The target was ribonuclease VapC from Bacteroidota.

Target sequence: MSDERVLVDTNVLIHQINGDAAIEKLLQGKKVHISFITEVELLSFPGYTVEERAAVKAWLKEFVISDVNAGIKTIAIDLRSRYHLKLADAFVAATAAHWHIPLITQDKHFRKLKGEVELREV

Starting nanobody, numbered sequentially along its chain: EVQLVESGGGLVQAGGSLRLSCAASGFTVSNRYITWYRQAPGKEREWVAAITFDGSLDYADSVKGRFTISRDNSKNTVYLQMNSLKPEDTAVYYCNVLGADSRGVPKGYWGQGTQVTVSS

Computed backbone of the complex, before any changes:
């Protein structure tokens, strides 16, 4: 088990499950975290059967899922206010900032947060 | 076309062993999240074991210590070694790979299943 912790957004996980070799190499040996936002996004697609949602839920148990807390809310309010972030993005960034772990993302919208969150763009 | 074909099921006495195979085509088993499930008559499909993206292994409590999942990339095949089998292990066993459909929605792709019957 690696000591390094990283937080990933929804799109990075989509690439992981499709077998993206660059993502696999990037995440290998790391403790992978996700925000509760990512959990909600991946489990809330319309049209899931019981079996499909269960399979996705089982996969998500492989990650450390960070629920919201008062500190995360405080940071999310600040980032959303100052950078005009969508609510979901504010919570994802706030989760990474709160725990002081890098955010791995393909979303260029996080670039404006360079001084707030350690970003690893993929 | 993504296909998974399970094999290796059969009738076995309690305490015996079986090895199930899941042969994949249309994708490579390396770097994928691959899972065994099972379904007994009249019951919901039950998660059994998984091999994760980085090769870590995870098991349901009911099979831990008795079942082993493994992957052979050269044969594009995933295995489930089942030891110390019990009558309650009787089920159709399914292999599943998780991926995303064309809209980016996570989906499971399933095989047809292979029957395992454990007699007392």
């Amino acid at each position: 088990m690696s000591d390094e912790r990283v937080l990933v957004d929804t799109n990075v996980l989509i690439h992981q499950i499709n077998g993206d070799a660059a993502i696999e190499k990037l995440l290998q040996g790391k403790k992978v975290h996700i925000s509760f936002i990512t959990e909600v996004e991946l489990l809330s697609f319309p049209g899931y059967t019981v079996e499909e949602r269960a399979a996705v839920k089982a996969w998500l148990k492989e990650f450390v899922i960070s629920d919201v807390n008062a500190g995360i809310k405080t940071i999310a309010i600040d980032l959303r206010s100052r950078y005009h972030l969508k609510l979901a993005d504010a919570f994802v960034a706030a989760t990474a900032a709160h725990w002081h772990i890098p955010l791995i993302t393909q979303d260029k919208h996080f670039r404006k947060l360079k001084g707030e969150v350690e970003l690893r763009e993929v | 076309e993504v296909q998974l074909v399970e094999s290796g099921g059969g009738l076995v006495q309690a305490g015996g062993s079986l090895r199930l195979s899941c042969a994949a085509s249309g994708f490579t088993v390396s770097n994928r999240y691959i899972t065994w499930y099972r379904q007994a008559p009249g019951k919901e499909r039950e998660w059994v074991a998984a091999i994760t993206f980085d090769g870590s292994l995870d098991y349901a409590d009911s099979v831990k210590g008795r079942f082993t999942i493994s992957r052979d990339n050269s044969k594009n095949t995933v295995y489930l070694q089942m030891n110390s089998l019990k009558p309650e292990d009787t089920a159709v066993y399914y292999c599943n790979v998780l991926g995303a459909d064309s809209r980016g929605v996570p989906k499971g792709y399933w095989g047809q299943g292979t029957q395992v019957t454990v007699s007392s």

All structures and binding outcomes described here were predicted by computation, and none was measured.

## Step 1: N31T and R32Y

Two CDR1 edits, N31T and R32Y, sharply decreased predicted affinity. In the starting design, binder N31 had rested against target E24, while binder R32 had hydrogen-bonded to the backbone of target I17 and touched target N18. The variant could not be placed reliably on the target, so its new contacts were unknown. Loss of the arginine's hydrogen bond was a plausible cause, but the edits were not tested separately. The starting design remained the baseline.

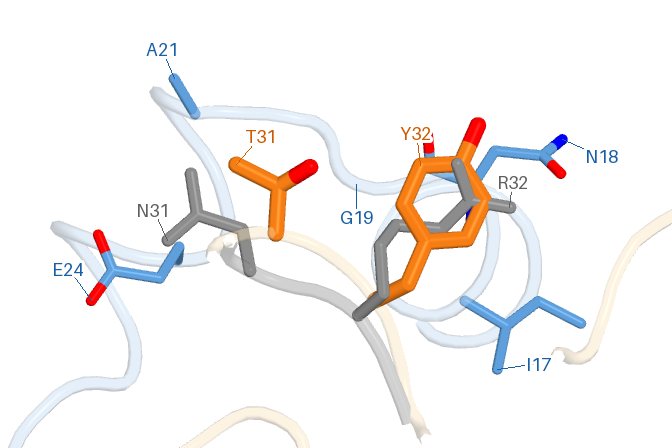
N31T and R32Y overlaid on the baseline pose, with old side chains in gray, new ones in orange, and target residues including I17, N18 and E24 in blue. Each close-up shows one of several predicted models, with close polar atoms joined by dashes; a bond that most other predictions lack is treated as absent in the text.

## Step 2: D58L and L98G

Pairing D58L in CDR2 with L98G in CDR3 was expected to reduce affinity greatly. Binder D58 had sat near the like charge of target E62, and binder L98 had packed against target I17 and W59. No trustworthy pose emerged for the variant. Removing the leucine side chain probably left a hydrophobic patch uncovered, outweighing any relief of repulsion, although D58L could also have contributed. Neither edit was kept.

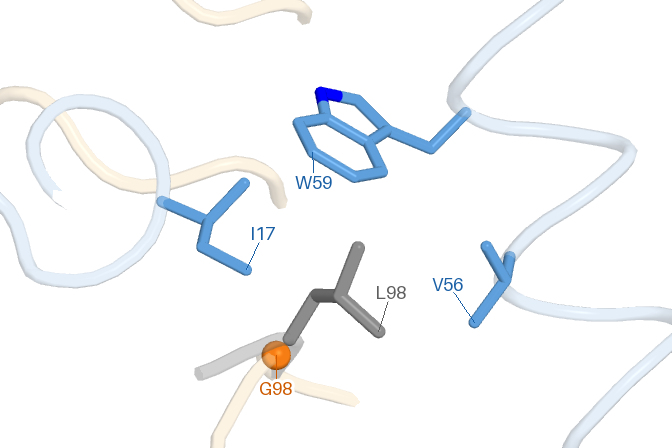
L98G superimposed on the baseline pose beside target I17, V56 and W59.

## Step 3: G104L

G104L in CDR3 left predicted affinity about the same. The glycine had only grazed target I14 and F45. The leucine made a fuller contact with I14, but binder L98 lost its packing against target I17, so one hydrophobic contact may simply have replaced another. The baseline was unchanged.

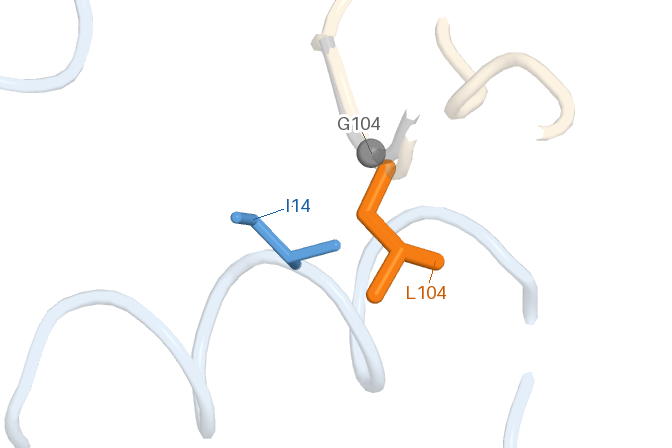
G104L next to target I14.

## Step 4: F53G

With F53G in CDR2, predicted affinity increased. The phenylalanine had leaned on target Q16, whereas the glycine scarcely reached target Q16 or E24. Next door, binder D54 gained a backbone hydrogen bond to target E24, despite bringing two negative charges close together. Removing a bulky ring from this polar surface, or making the backbone more flexible, may have let the loop settle into that bond. F53G entered the baseline.

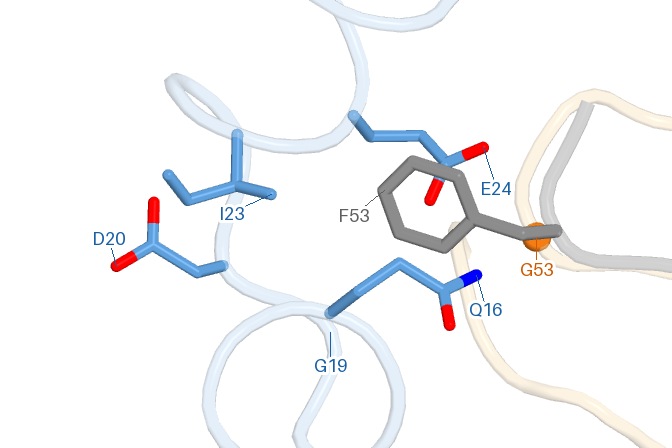
F53G near target Q16, G19, D20, I23 and E24.

## Step 5: L98W

The single CDR3 edit L98W caused a large decrease in predicted affinity. The leucine had fitted against target I17, A55 and W59, and the tryptophan variant had no dependable pose. Its ring system was probably too large for the space between these helical residues. Taken with step 2, this suggested that the site needed a hydrophobic side chain of moderate size. L98 was retained.

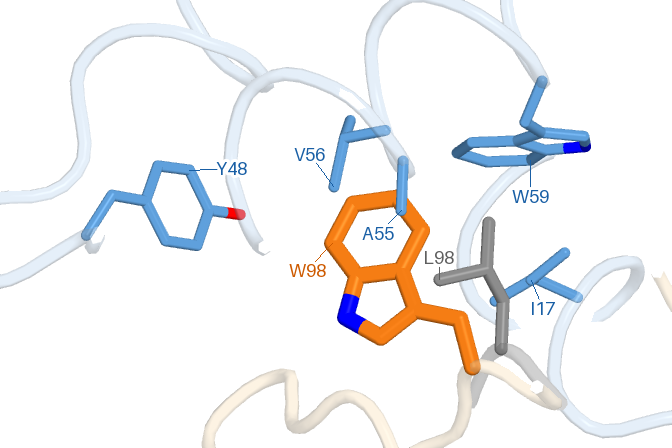
L98W overlaid on the baseline pose among target I17, Y48, A55, V56 and W59.

## Step 6: P106L and K107R

Together, P106L and K107R in CDR3 were expected to enhance affinity. The proline had contacted target I14, L42 and F45. The leucine kept the L42 contact and the backbone hydrogen bond to target Y48, but exchanged I14 and F45 for target V56 and W59. Binder K107 had lacked a stable partner, whereas the arginine formed a salt bridge with target E52.

Leucine's reach into the hydrophobic patch and arginine's ability to pair with a carboxylate both offered explanations, and their shares could not be separated. Both edits joined F53G in the baseline.

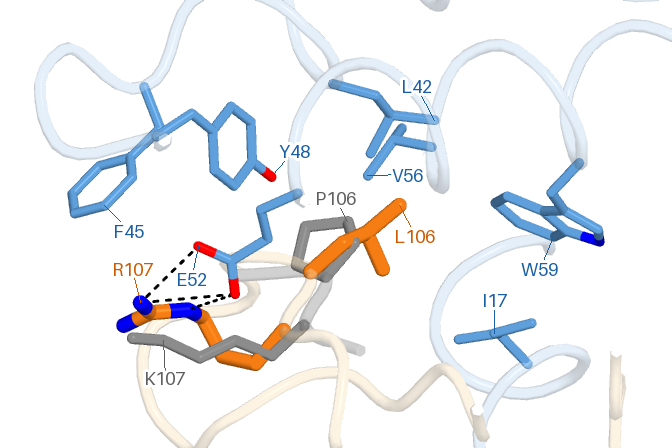
P106L and K107R with target residues including L42, Y48, E52, V56 and W59.

## Step 7: R32E and L98V

Predicted affinity decreased steeply when R32E in CDR1 was combined with L98V in CDR3. The glutamate made no lasting contact, giving up the arginine's hydrogen bond to the target I17 backbone and its packing against target N18. The valine still touched target I17, V56 and W59, but no longer A55.

Elsewhere, binder W110 picked up target A55, while binder N31, D54 and A100 lost interactions with target G19, E24 and I14, respectively. The charge reversal looked the more disruptive edit, though the shorter valine could not be cleared. Both were dropped.

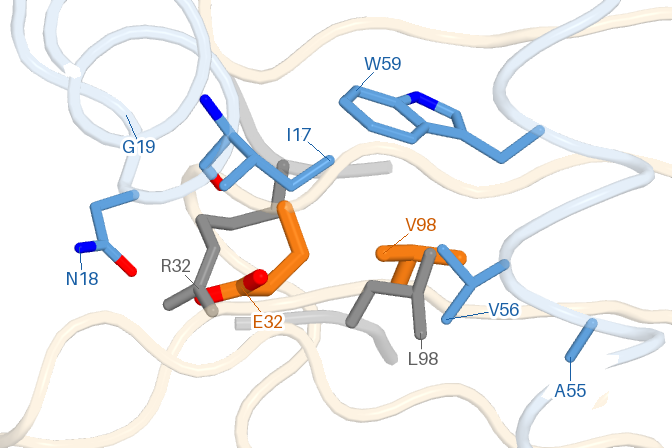
R32E and L98V with target I17, N18, G19, A55, V56 and W59.

## Step 8: G53E and A100V

G53E in CDR2 and A100V in CDR3 made little difference to predicted affinity. Where glycine had offered almost no contact, the glutamate lay against target Q16 and hydrogen-bonded to target W59, but it also approached the negative target E62. The valine preserved the backbone hydrogen bond to target N18 and packed against that residue instead of target I14. Gains and losses at other positions added to the mixed picture, and the effects may have cancelled. The baseline stood.

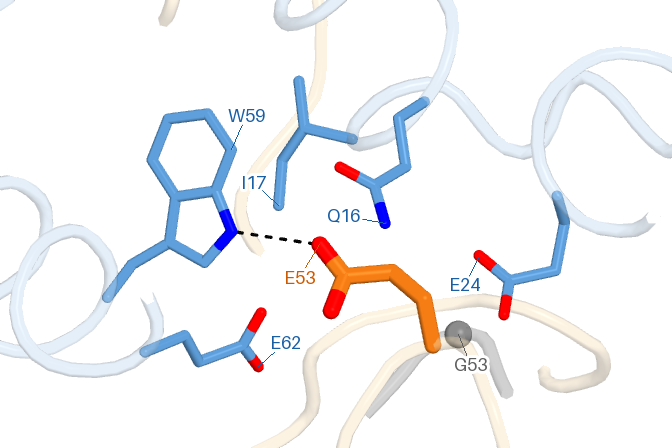
G53E among target Q16, I17, E24, W59 and E62.

## Step 9: G53T and A100W

A different pair at the same positions, G53T and A100W, decreased predicted affinity. The threonine hydrogen-bonded to target Q16 and E24 and touched target Q16 and I17. The tryptophan kept the alanine's backbone bond and spread across target I14, N18 and L42.

However, binder V105 lost its packing against target Y48, and binder L106 lost target L42. The large ring may have displaced the neighboring part of CDR3, so that richer local contacts came at a net cost. Neither edit was carried forward.

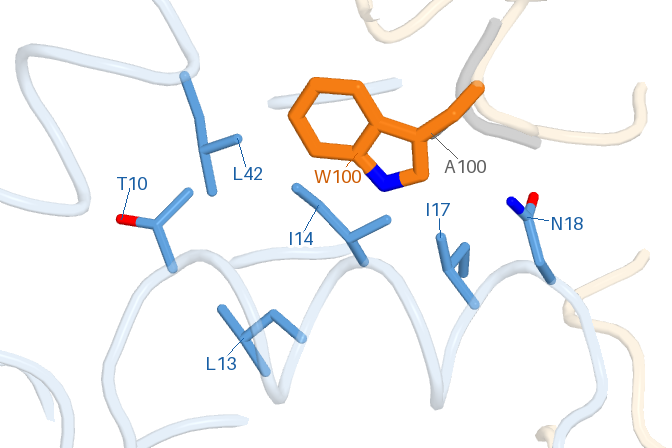
A100W beside target residues including I14, I17, N18 and L42.

## Step 10: D54R and G104Q

The combination of D54R in CDR2 and G104Q in CDR3 was expected to reduce affinity. The arginine abandoned the aspartate's packing and backbone hydrogen bond with target E24, bonding instead to the backbone of target L27 and K30. The glutamine settled against target I14, which glycine had only brushed.

Binder Y33 and D58 no longer engaged target E62, and binder G108 lost its backbone bond to target E52. These shifts suggested that the new bonds did not make up for the disturbed interface, even with like charges relieved. The baseline was retained.

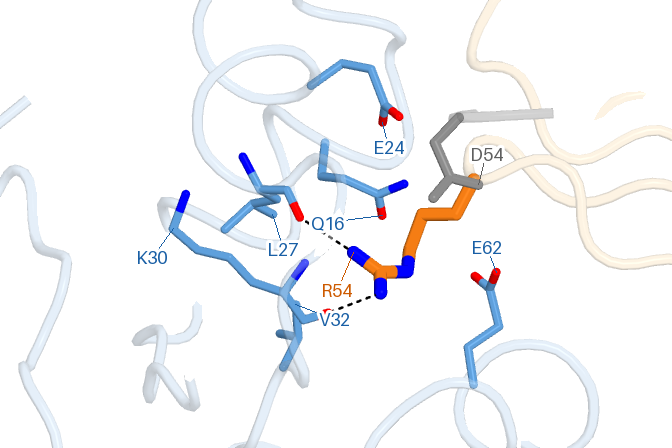
D54R with target residues including E24, L27, K30 and E62.

## Step 11: L106I and G108A

Two CDR3 edits, L106I and G108A, increased predicted affinity. Like the leucine, the isoleucine contacted target L42, V56 and W59 and made a backbone hydrogen bond to target Y48. The alanine kept the glycine's backbone bond to target E52. Binder N31 gained packing against target E24 as binder D54 lost it, and binder A100 lost target I14.

These contacts did not explain the gain. A branched isoleucine and a less flexible alanine might have steadied the loop. Both edits were added to the baseline.

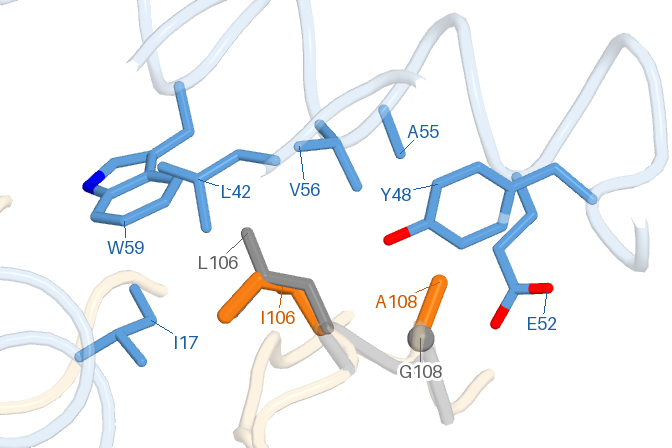
L106I and G108A with target residues including L42, Y48, E52, V56 and W59.

## Step 12: T52V

Predicted affinity held roughly steady after T52V in CDR2. The valine lay against target E62 just as the similarly shaped threonine had, and binder D58 also came to touch E62. The threonine's hydroxyl therefore appeared to contribute little. The edit was not adopted.

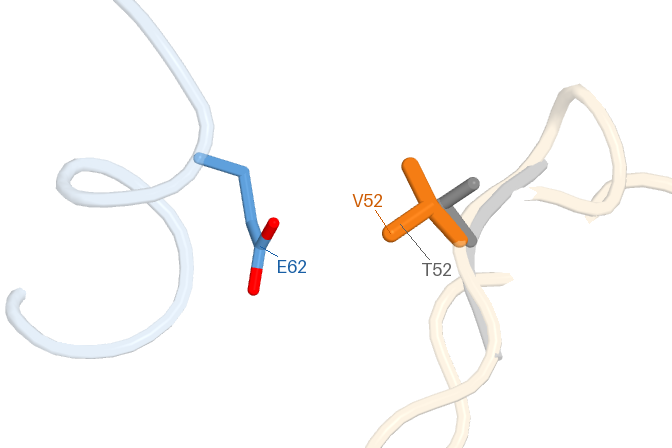
T52V next to target E62.

## Step 13: G53T and D58K

G53T and D58K, both in CDR2, were expected to leave affinity essentially unchanged. The threonine turned glycine's glancing contacts with target Q16 and E24 into hydrogen bonds, and the lysine replaced a like-charge pairing with a salt bridge to target E62. Binder A100 and A108 gained packing against target I14 and E52, respectively, while binder Y33 lost target E62.

The contacts looked more favorable than the outcome, perhaps because the new polar bonds only repaid the cost of shedding water. The baseline stayed as it was.

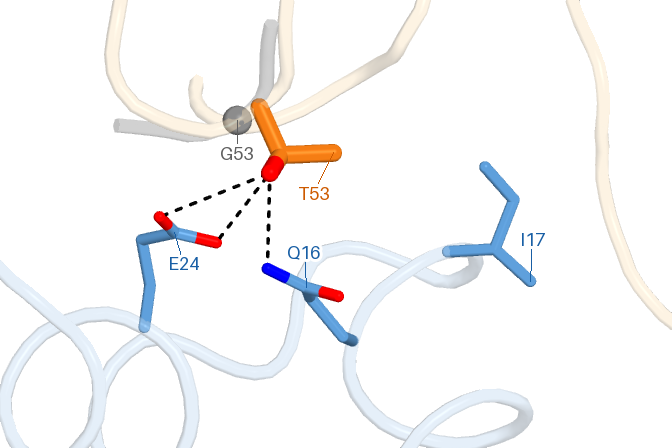
G53T beside target Q16, I17 and E24.

## Step 14: D54F and R107Y

With D54F in CDR2 and R107Y in CDR3, predicted affinity decreased greatly. The phenylalanine packed against target Q16, E24 and L27 but lacked the aspartate's backbone hydrogen bond to E24. The tyrosine lost the salt bridge to target E52 and merely skimmed target N18. Binder L98 also lost target A55, and binder I106 lost target L42. Trading two polar anchors for aromatic rings apparently loosened the central packing too, though either edit could have dominated. Both were discarded.

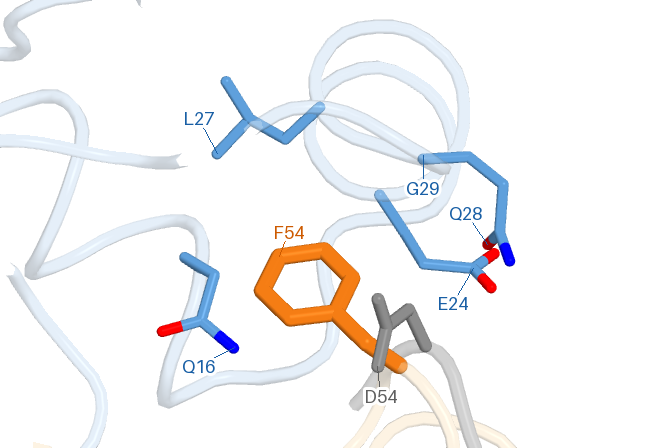
D54F near target Q16, E24, L27, Q28 and G29.

## Step 15: N31Y and R103S

N31Y in CDR1 and R103S in CDR3 produced no clear change in predicted affinity. The tyrosine kept the asparagine's contacts with target G19 and E24 and added target A21. Binder R103 had hardly reached target F45, and the serine had no persistent partner. Both positions seemed peripheral, and neither edit was kept.

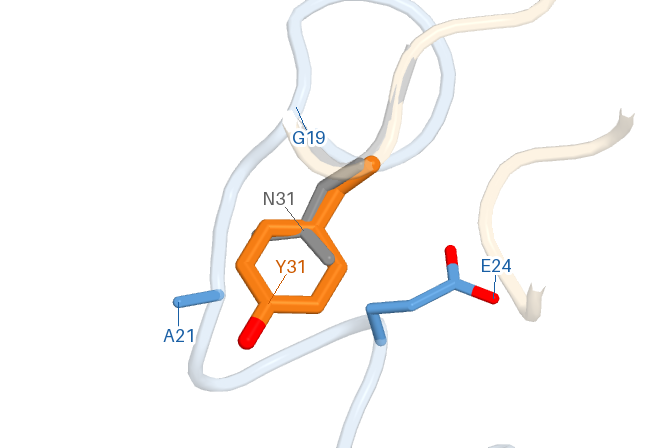
N31Y beside target G19, A21 and E24.

## The best design

The baseline from step 11 was the best design overall. It carried F53G, P106I, K107R and G108A relative to the start, and its predicted affinity was far higher, with a confidently modelled interface.

Final sequence: EVQLVESGGGLVQAGGSLRLSCAASGFTVSNRYITWYRQAPGKEREWVAAITGDGSLDYADSVKGRFTISRDNSKNTVYLQMNSLKPEDTAVYYCNVLGADSRGVIRAYWGQGTQVTVSS

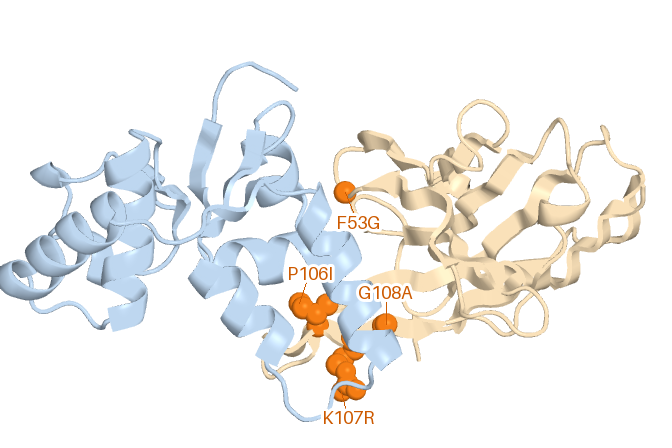
The whole final complex, with the target in pale blue, the binder in pale orange and the side chains that differ from the start as orange spheres.

## What this target wants from a binder

The predictions favored medium-sized aliphatic side chains on the hydrophobic patch formed by target I17, L42, A55, V56 and W59. Binder L98 and I106 covered it, with binder V105 alongside on target F45 and Y48. Isoleucine at 106 was favored in combination with alanine at 108.

Polar anchors surrounded this patch. Binder R32 bonded to the target I17 backbone, and binder R107 and framework R45 formed salt bridges with target E52 and E51, respectively. Backbone hydrogen bonds linked binder D54, A100, I106 and A108 to target E24, N18, Y48 and E52, in that order. At binder position 53, glycine was preferred to phenylalanine, while positions 31, 52, 58, 103 and 104 each tolerated a substitution without predicted benefit.

The predictions argued most directly against tryptophan at binder position 98. On the weaker evidence of paired edits, they also disfavored shrinking L98, replacing R32 or D54, and placing large aromatic residues at 100 or 107. Added contacts alone did not reliably raise predicted affinity, especially when existing packing or backbone bonds were lost in exchange.